# Antibody side chains at the surface of a BON domain-containing protein

The target is a BON domain-containing protein from a Gemmatimonadota bacterium.

Target sequence: MSDPDVRAAQKELNDRVLDRPGVTGTAVGLRGEHLCLKVYVTDAEAARKAGIPSSVRGVPVDVEVTGTFRRL

Starting antibody Fv, numbered sequentially along each chain: VH: EVQLVQSGAEVKKPGASVKVSCKASGYAFTLHAMHWVRQAPGQGLEWIGYIAPYFNYTTYRRKFQGRVTMTADTSTSTVYMELSSLRSEDTAVYYCARTLSASPKNTGLAYWGQGTLVTVSS VL: DVQVTQSPSSLSASVGDRVTITCRSSQSIDEGDEYDSLSWYLHKPGKAPQLLIYEASSRASGVPDRFSGSGSGTDFTLTISSLQPEDFATYYCQQTYGGLYTFGQGTKVEIK

The two are predicted to dock like this:
């Protein structure tokens, strides 16, 4: 198996979710010890409404509620 | 099929270092951490730590802090574990291992290398 | 550091016996995060360990039904409902807590 193109996966995720109400950003990060894409949202309702996929190009997606400021 | 293939047995003197390799195949290398576990003769399994290859992020058991270094080479899908200042107590079979899946809920170590015997003797 | 203790350290049993091994940890996984878990392994000399149970009670692929795991918090049990000749081995529990993996000291199951 080849490694996923994580940057292409993030770009596709950005195109699908960044314009949705309550989505404040995305990043490449870790979920525990595991590589994932992060989607940051203001609240749980925003997460539910944004239609955030569970994975993109084979990279898992993790949703994190952070409020109105995105911390990096 | 997930396969983890380790480098061959090593014989070292006290005070030396050893570097054991683990070549991975059959999965997306950067999506999964690689763990190291050892077993000394007559002893139980002992977790050493893991490396998350994409960021070269490492977590080590405190007992090994300062003596162990893990690195990953994504171009060859290979993880290395180096243990320094070897003592006779470091004589063990060293295993690399990967968790069942990338899900946080499935953290059991399901895939194991064949083991590498490291013998430290004077 | 988390401490994980198995009971017994060893036991003798006959084929067909019901075997119970317990695992107790100093930290409760019920009060941790979603990454905290308990797993069980079988280990035979000269072979790599084999995952039997993950997330306390989920059987790994290919593991026979006679193996079952239970428990929560700090107290966990591995049960072998009817011991088979291939089950004579050393068994380990392993807790994941706060990103760290800790094995119990092992339980050696020997033929009587």
């Amino acid at each position: 198996m080849s490694d996923p193109d994580v940057r292409a996966a993030q770009k596709e995720l950005n195109d699908r979710v960044l314009d949705r109400p309550g989505v404040t950003g995305t990043a490449v990060g870790l979920r525990g010890e595991h590589l994932c894409l992060k989607v940051y949202v203001t609240d749980a309702e925003a997460a539910r409404k944004a239609g955030i996929p569970s994975s993109v190009r084979g990279v898992p997606v993790d949703v994190e509620v952070t409020g109105t400021f995105r911390r990096l | 099929e997930v396969q983890l293939v380790q480098s061959g047995a090593e014989v070292k003197k006290p005070g030396a270092s050893v570097k054991v390799s683990c070549k991975a195949s059959g999965y997306a290398f950067t999506l999964h951490a690689m763990h190291w576990v050892r077993q000394a003769p007559g002893q139980g399994l002992e977790w050493i730590g893991y490396i998350a290859p994409y960021f070269n992020y490492t977590t080590y058991r405190r007992k090994f802090q300062g003596r162990v270094t893990m690195t990953a080479d994504t171009s060859t899908s290979t993880v290395y574990m180096e243990l320094s200042s070897l003592r006779s107590e470091d004589t063990a079979v060293y295993y690399c291992a990967r968790t069942l899946s990338a899900s946080p809920k499935n953290t059991g170590l399901a895939y194991w290398g064949q083991g590498t015997l490291v013998t430290v003797s004077s | 550091d988390v401490q994980v203790t198995q009971s017994p350290s060893s036991l003798s049993a006959s084929v067909g016996d019901r075997v119970t091994i317990t695992c107790r940890s100093s930290q409760s996984i019920d009060e941790g995060d979603e990454y905290d878990s308990l797993s069980w392994y079988l280990h035979k000399p000269g072979k790599a360990p084999q995952l039997l149970i993950y997330e306390a009670s989920s059987r790994a692929s290919g593991v026979p039904d006679r193996f079952s795991g239970s428990g929560s918090g700090t107290d966990f049990t591995l049960t072998i409902s009817s011991l088979q000749p291939e089950d004579f081995a050393t068994y380990y529990c392993q807790q994941t807590y706060g990103g760290l993996y800790t094995f119990g000291q092992g339980t050696k199951v020997e033929i009587k």

All structures and binding outcomes here come from computation, not from measurement.

## The first loops of the heavy and light chains

In the first trial, heavy Gly26Ile is predicted to compromise binding severely. The glycine sits in CDR-H1 and only grazes target Met1, yet with isoleucine there the complex has no reliable placement. So faint a contact hardly explains the loss. Glycine allows backbone shapes that a branched residue resists, so the cost may lie in the shape of the loop. The starting design remains the incumbent, the best design so far and the one on which the next change is made.

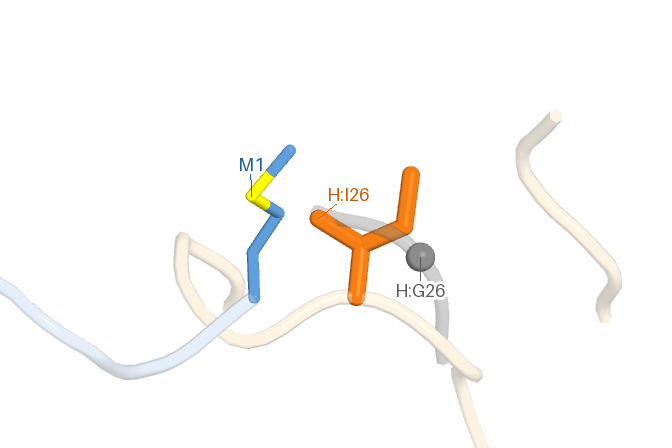
Heavy Gly26Ile laid onto the earlier pose near target Met1, with the old side chain in gray, the new one in orange and target residues in blue. Dashes in these pictures mark polar contacts in a single prediction; the text goes by what most predictions agree on, which may be fewer bonds.

In models of the complex, the light Tyr35Phe variant binds more favorably than the incumbent. This CDR-L1 tyrosine lies against target Arg31 and Gly32 and hydrogen-bonds to the backbone of Gly32. Phenylalanine gives up the bond but keeps both packing contacts. A hydroxyl at an interface must repay the cost of leaving water, and this one perhaps does not. The variant becomes the incumbent.

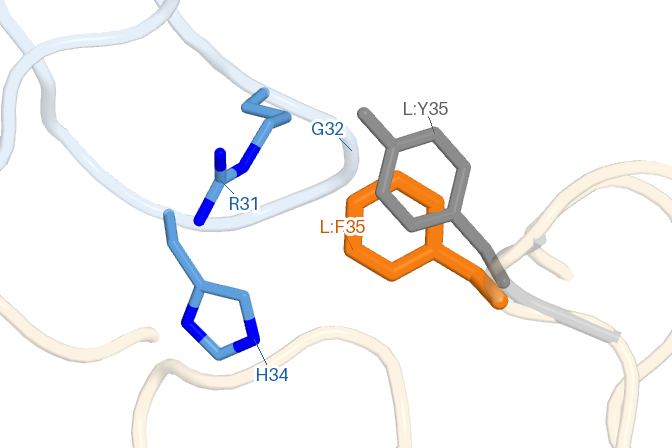
Light Tyr35Phe with target Arg31, Gly32 and His34.

The heavy Phe29Val variant's predicted grip on the target is far looser than before. Both residues hydrogen-bond to target Asp3 through their backbone, so the direct contact survives. The difference appears at heavy Leu31, which leaves target Leu35 and meets target Val59. Phenylalanine at this position commonly points into the antibody and supports CDR-H1, and the smaller valine probably lets the loop shift. The incumbent keeps heavy Phe29.

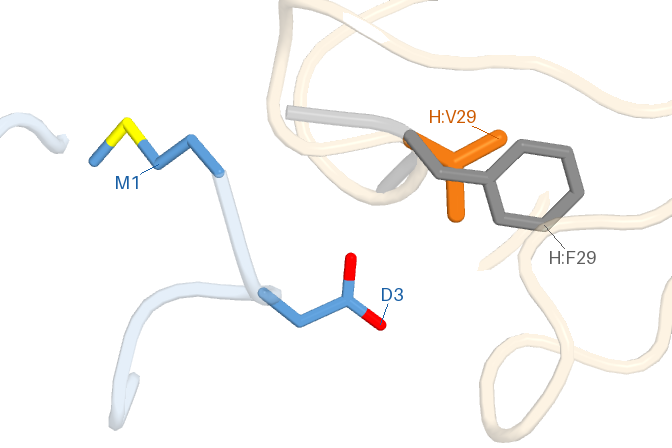
Heavy Phe29Val with target Met1 and Asp3.

## CDR-H2 and the target's strands

Next, heavy Tyr54Ile versus the incumbent: the variant is predicted to bind much more weakly. The tyrosine spans target Val6, in a helix, and Val28 and Leu35, in strands. With isoleucine, no dependable binding arrangement emerges. Isoleucine is hydrophobic too, so this patch seems to need the reach and flat face of a ring. The change is dropped.

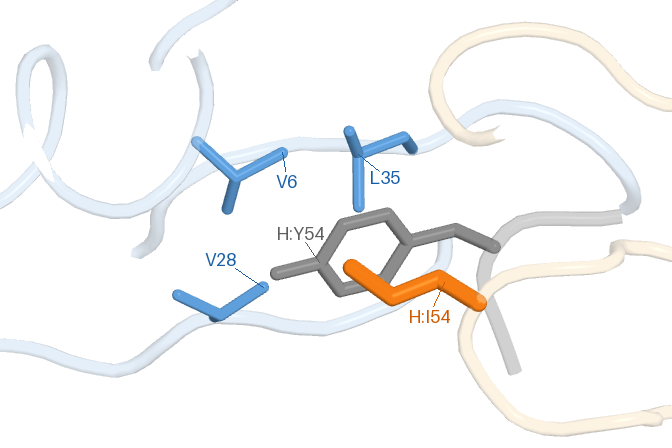
Heavy Tyr54Ile with target Val6, Val28 and Leu35.

By prediction, heavy Phe55Gly greatly impairs binding. The phenylalanine covers target Val28, Gly29 and Leu30, where the lack of a side chain on Gly29 can let a ring approach the strand closely. Without the ring, the antibody's position on the target becomes uncertain. The likely cause is lost hydrophobic packing, perhaps compounded by a floppier loop. Heavy Phe55 stays.

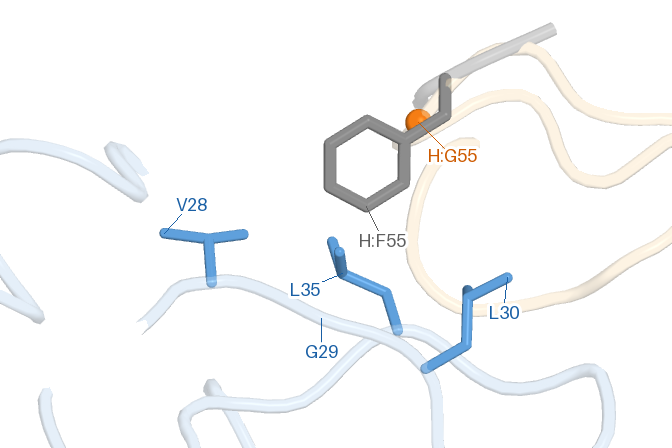
Heavy Phe55Gly laid onto the earlier pose, with target Val28, Gly29, Leu30 and Leu35.

## Around the target's Gly32–Glu33 loop

In the modelled complex, the heavy His35Tyr variant binds far less favorably than the incumbent. The CDR-H1 histidine hydrogen-bonds to target Glu33, whereas tyrosine merely rests against it. A carboxylate enclosed by an interface needs well-placed donors. Tyrosine has a donor, but its greater length presumably puts it in the wrong spot. The histidine is retained.

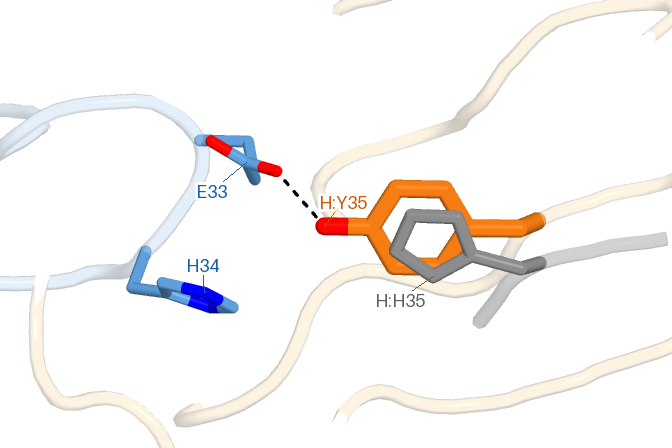
Heavy His35Tyr with target Glu33 and His34.

The light Phe35Trp variant's computed hold on the target is looser than before. Phenylalanine contacts target Arg31 and Gly32, but tryptophan keeps only Gly32, and heavy Pro104 also loses its contact with Arg31. The larger ring may displace the arginine from both partners. Phenylalanine, the most favored of the three aromatic residues tried here, carries forward.

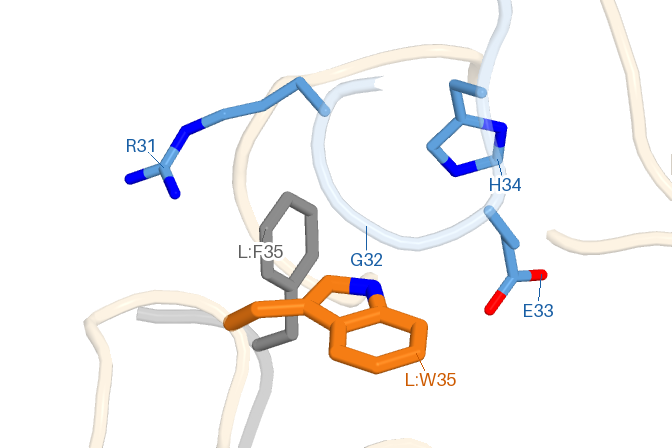
Light Phe35Trp with target Arg31, Gly32, Glu33 and His34.

Now heavy Tyr50Leu against the incumbent: the variant is expected to bind more weakly. Either residue at this CDR-H2 position touches target Glu33, but with leucine, heavy Ala52 loses the contact it makes with target Leu30 in the incumbent. The tyrosine may therefore help seat the neighboring part of the loop, and it is kept.

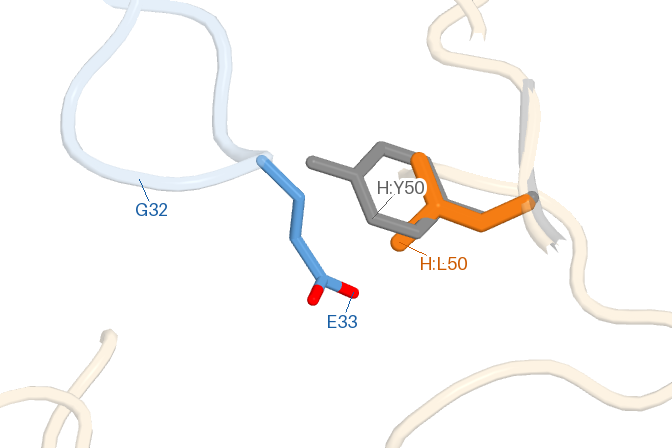
Heavy Tyr50Leu with target Gly32 and Glu33.

In the predictions, heavy Ser101Phe appears to compromise binding. Serine and phenylalanine alike only brush target His34 from this CDR-H3 position, so the added bulk buys no packing. The contacts do not explain why the variant fares worse. The incumbent stands.

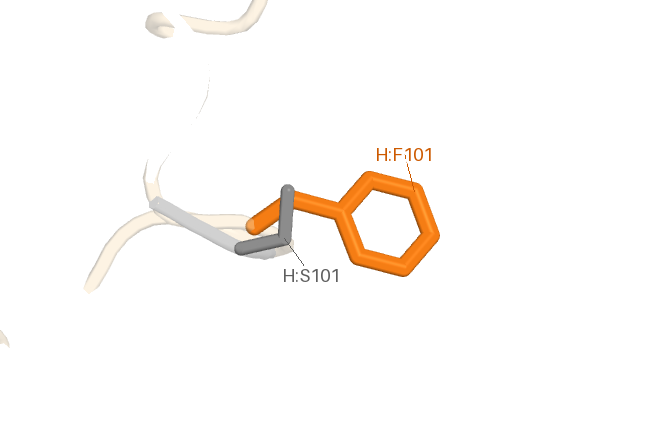
Heavy Ser101Phe, with no target residue near enough to be drawn.

Modelled with the target, the light Tyr101Phe variant binds much less favorably than the incumbent. This CDR-L3 tyrosine hydrogen-bonds to target Glu33, and removing just its hydroxyl leaves no trustworthy model of the bound state. Compare light position 35, where the same substitution is favored. There the partner is neutral backbone, while here it is a charged side chain, probably much costlier to leave unsatisfied. Light Tyr101 stays.

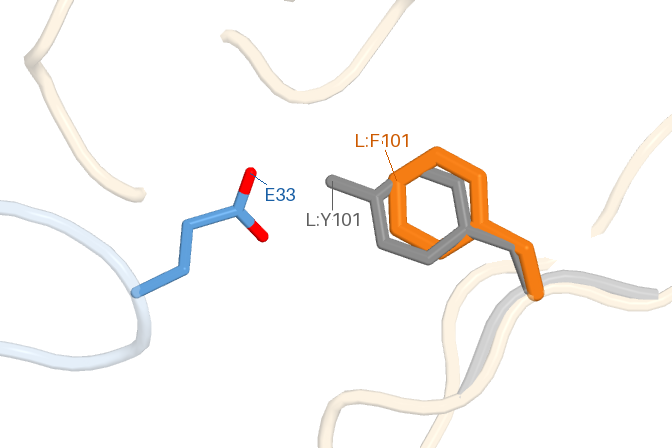
Light Tyr101Phe laid onto the earlier pose, with target Glu33.

The heavy Ala52Leu variant's predicted grip is far looser than the incumbent's. The alanine's methyl group, in CDR-H2, sits against target Leu30, and the leucine variant cannot be placed on the target with any certainty. The space probably suits only a small side chain, however hydrophobic its neighbor. The alanine remains.

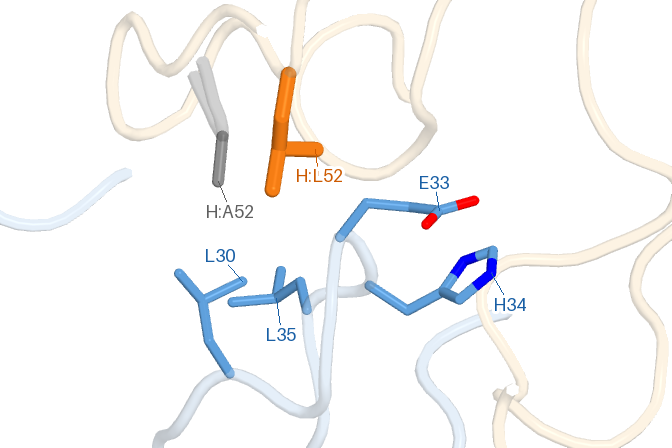
Heavy Ala52Leu with target Leu30, Glu33, His34 and Leu35.

## CDR-H1 and the target's N-terminus

So, heavy Thr30Val versus the incumbent: the variant is predicted to bind more tightly. In the incumbent, threonine touches target Asp3 and hydrogen-bonds to it through the backbone; the side-chain bond seen in the starting design is already absent. Valine preserves both remaining contacts and adds packing against target Pro4 and Leu35. Exchanging a hydroxyl for a methyl keeps the branched shape and plausibly suits these nonpolar neighbors better. The new incumbent carries heavy Thr30Val/light Tyr35Phe.

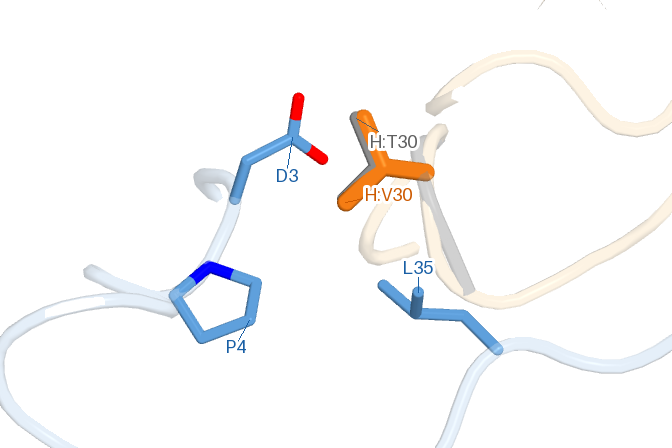
Heavy Thr30Val with target Asp3, Pro4 and Leu35.

As computed, heavy Ala28Val appears to weaken binding. Alanine skims target Met1 through Pro4, while valine settles against Met1. Elsewhere, heavy Leu31 gains contact with target Val59, and the backbone of heavy Ala102 bonds to target His34. However, heavy Phe29 and Val30 both lose their backbone hydrogen bonds to target Asp3, and Val30 stops packing against it. That anchorage seems to be worth more than the new contacts, and the change is set aside.

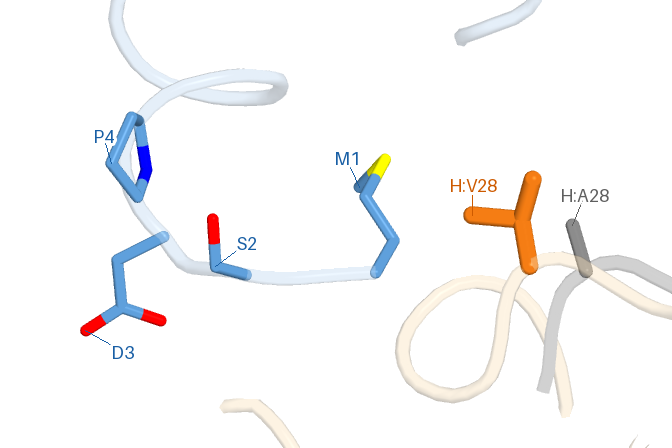
Heavy Ala28Val with target Met1, Ser2, Asp3 and Pro4.

## The heavy chain beside target His34 and Leu30

In models of the complex, the heavy Ala102Leu variant binds more favorably than the incumbent. From CDR-H3, alanine reaches only target His34, whereas leucine also reaches Pro60. In addition, heavy Leu31 forms a backbone-to-backbone hydrogen bond with target Leu35, and heavy Phe55 packs against that same residue. Unlike heavy position 52, this site apparently has room to fill, and filling it may help the other loops settle. This variant takes over as the incumbent.

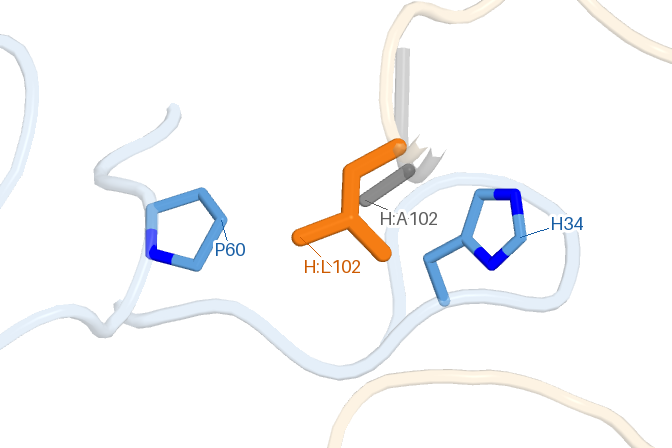
Heavy Ala102Leu with target His34 and Pro60.

The heavy His32Tyr variant's modelled grip is about the same as before. The CDR-H1 histidine scarcely meets target His34, while tyrosine packs against it. Target His34 also gains a hydrogen bond with the backbone of heavy Ala33, and both a hydrogen bond and packing with heavy Thr99. The extra contacts bring no clear advantage, possibly because burying polar groups offsets their benefit. The incumbent keeps heavy His32.

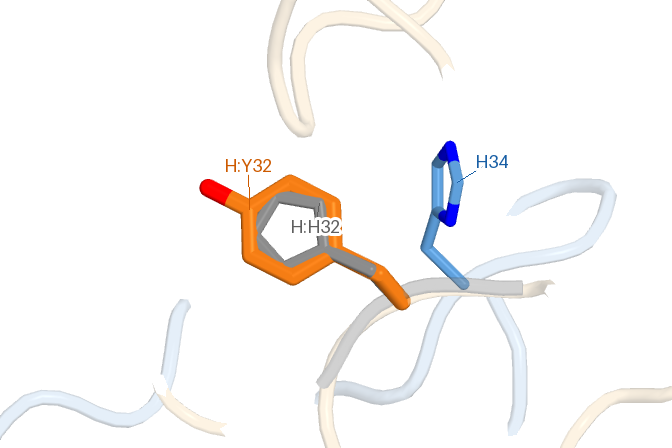
Heavy His32Tyr with target His34.

Heavy Tyr57Lys versus the incumbent: the two are predicted to bind about equally. Both side chains lie against target Leu30 from CDR-H2. The methylene groups of lysine can probably supply this modest packing while its charge stays in water. With no clear gain, heavy Tyr57 is retained.

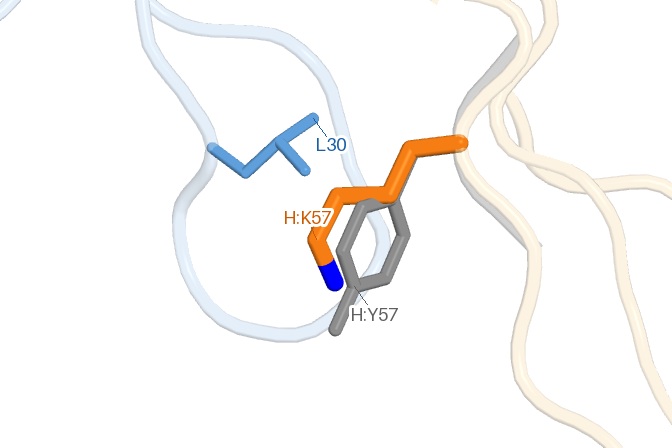
Heavy Tyr57Lys with target Leu30.

## The interface as a whole

The best design of the series carries heavy Thr30Val/heavy Ala102Leu/light Tyr35Phe. It is predicted to bind far better than the starting design, and its interface is modelled with confidence.

Its sequence: VH: EVQLVQSGAEVKKPGASVKVSCKASGYAFVLHAMHWVRQAPGQGLEWIGYIAPYFNYTTYRRKFQGRVTMTADTSTSTVYMELSSLRSEDTAVYYCARTLSLSPKNTGLAYWGQGTLVTVSS VL: DVQVTQSPSSLSASVGDRVTITCRSSQSIDEGDEFDSLSWYLHKPGKAPQLLIYEASSRASGVPDRFSGSGSGTDFTLTISSLQPEDFATYYCQQTYGGLYTFGQGTKVEIK

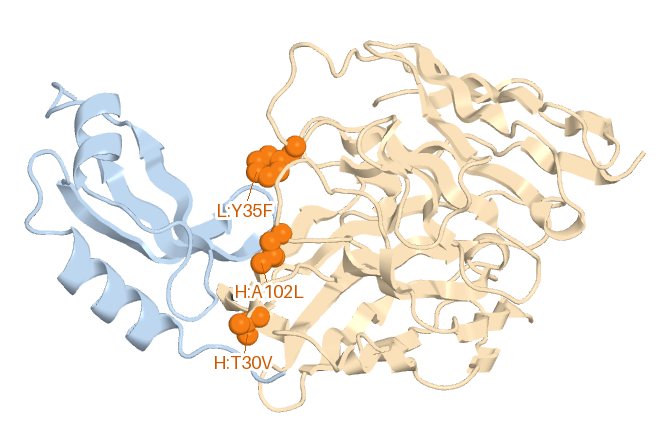
The whole final complex, with the target in pale blue, the antibody in pale orange and the side chains that differ from the start as orange spheres.

The predictions favor aromatic rings at heavy 54 and 55, covering the hydrophobic surface formed by target Val6, Val28, Leu30 and Leu35. They also favor precisely placed donors for target Glu33, supplied by heavy His35 and light Tyr101, with heavy Tyr50 alongside. CDR-H1 does best with its backbone bonded to target Asp3, a phenylalanine at heavy 29, glycine at heavy 26 and a small residue at heavy 28.

Around these anchors, the predictions favor nonpolar side chains sized to the available space: valine at heavy 30 beside target Pro4, leucine at heavy 102 against target His34 and Pro60, and phenylalanine at light 35 against target Arg31. That arginine also forms a salt bridge with light Glu34 in the final model, though no trial tests its value. Heavy 32 tolerates tyrosine, and heavy 57 tolerates lysine.

The changes to avoid, by these predictions, are removing the rings at heavy 29, 50, 54 or 55, taking a hydrogen bond away from target Glu33, and adding bulk at heavy 26, 28, 52 or 101 or at light 35.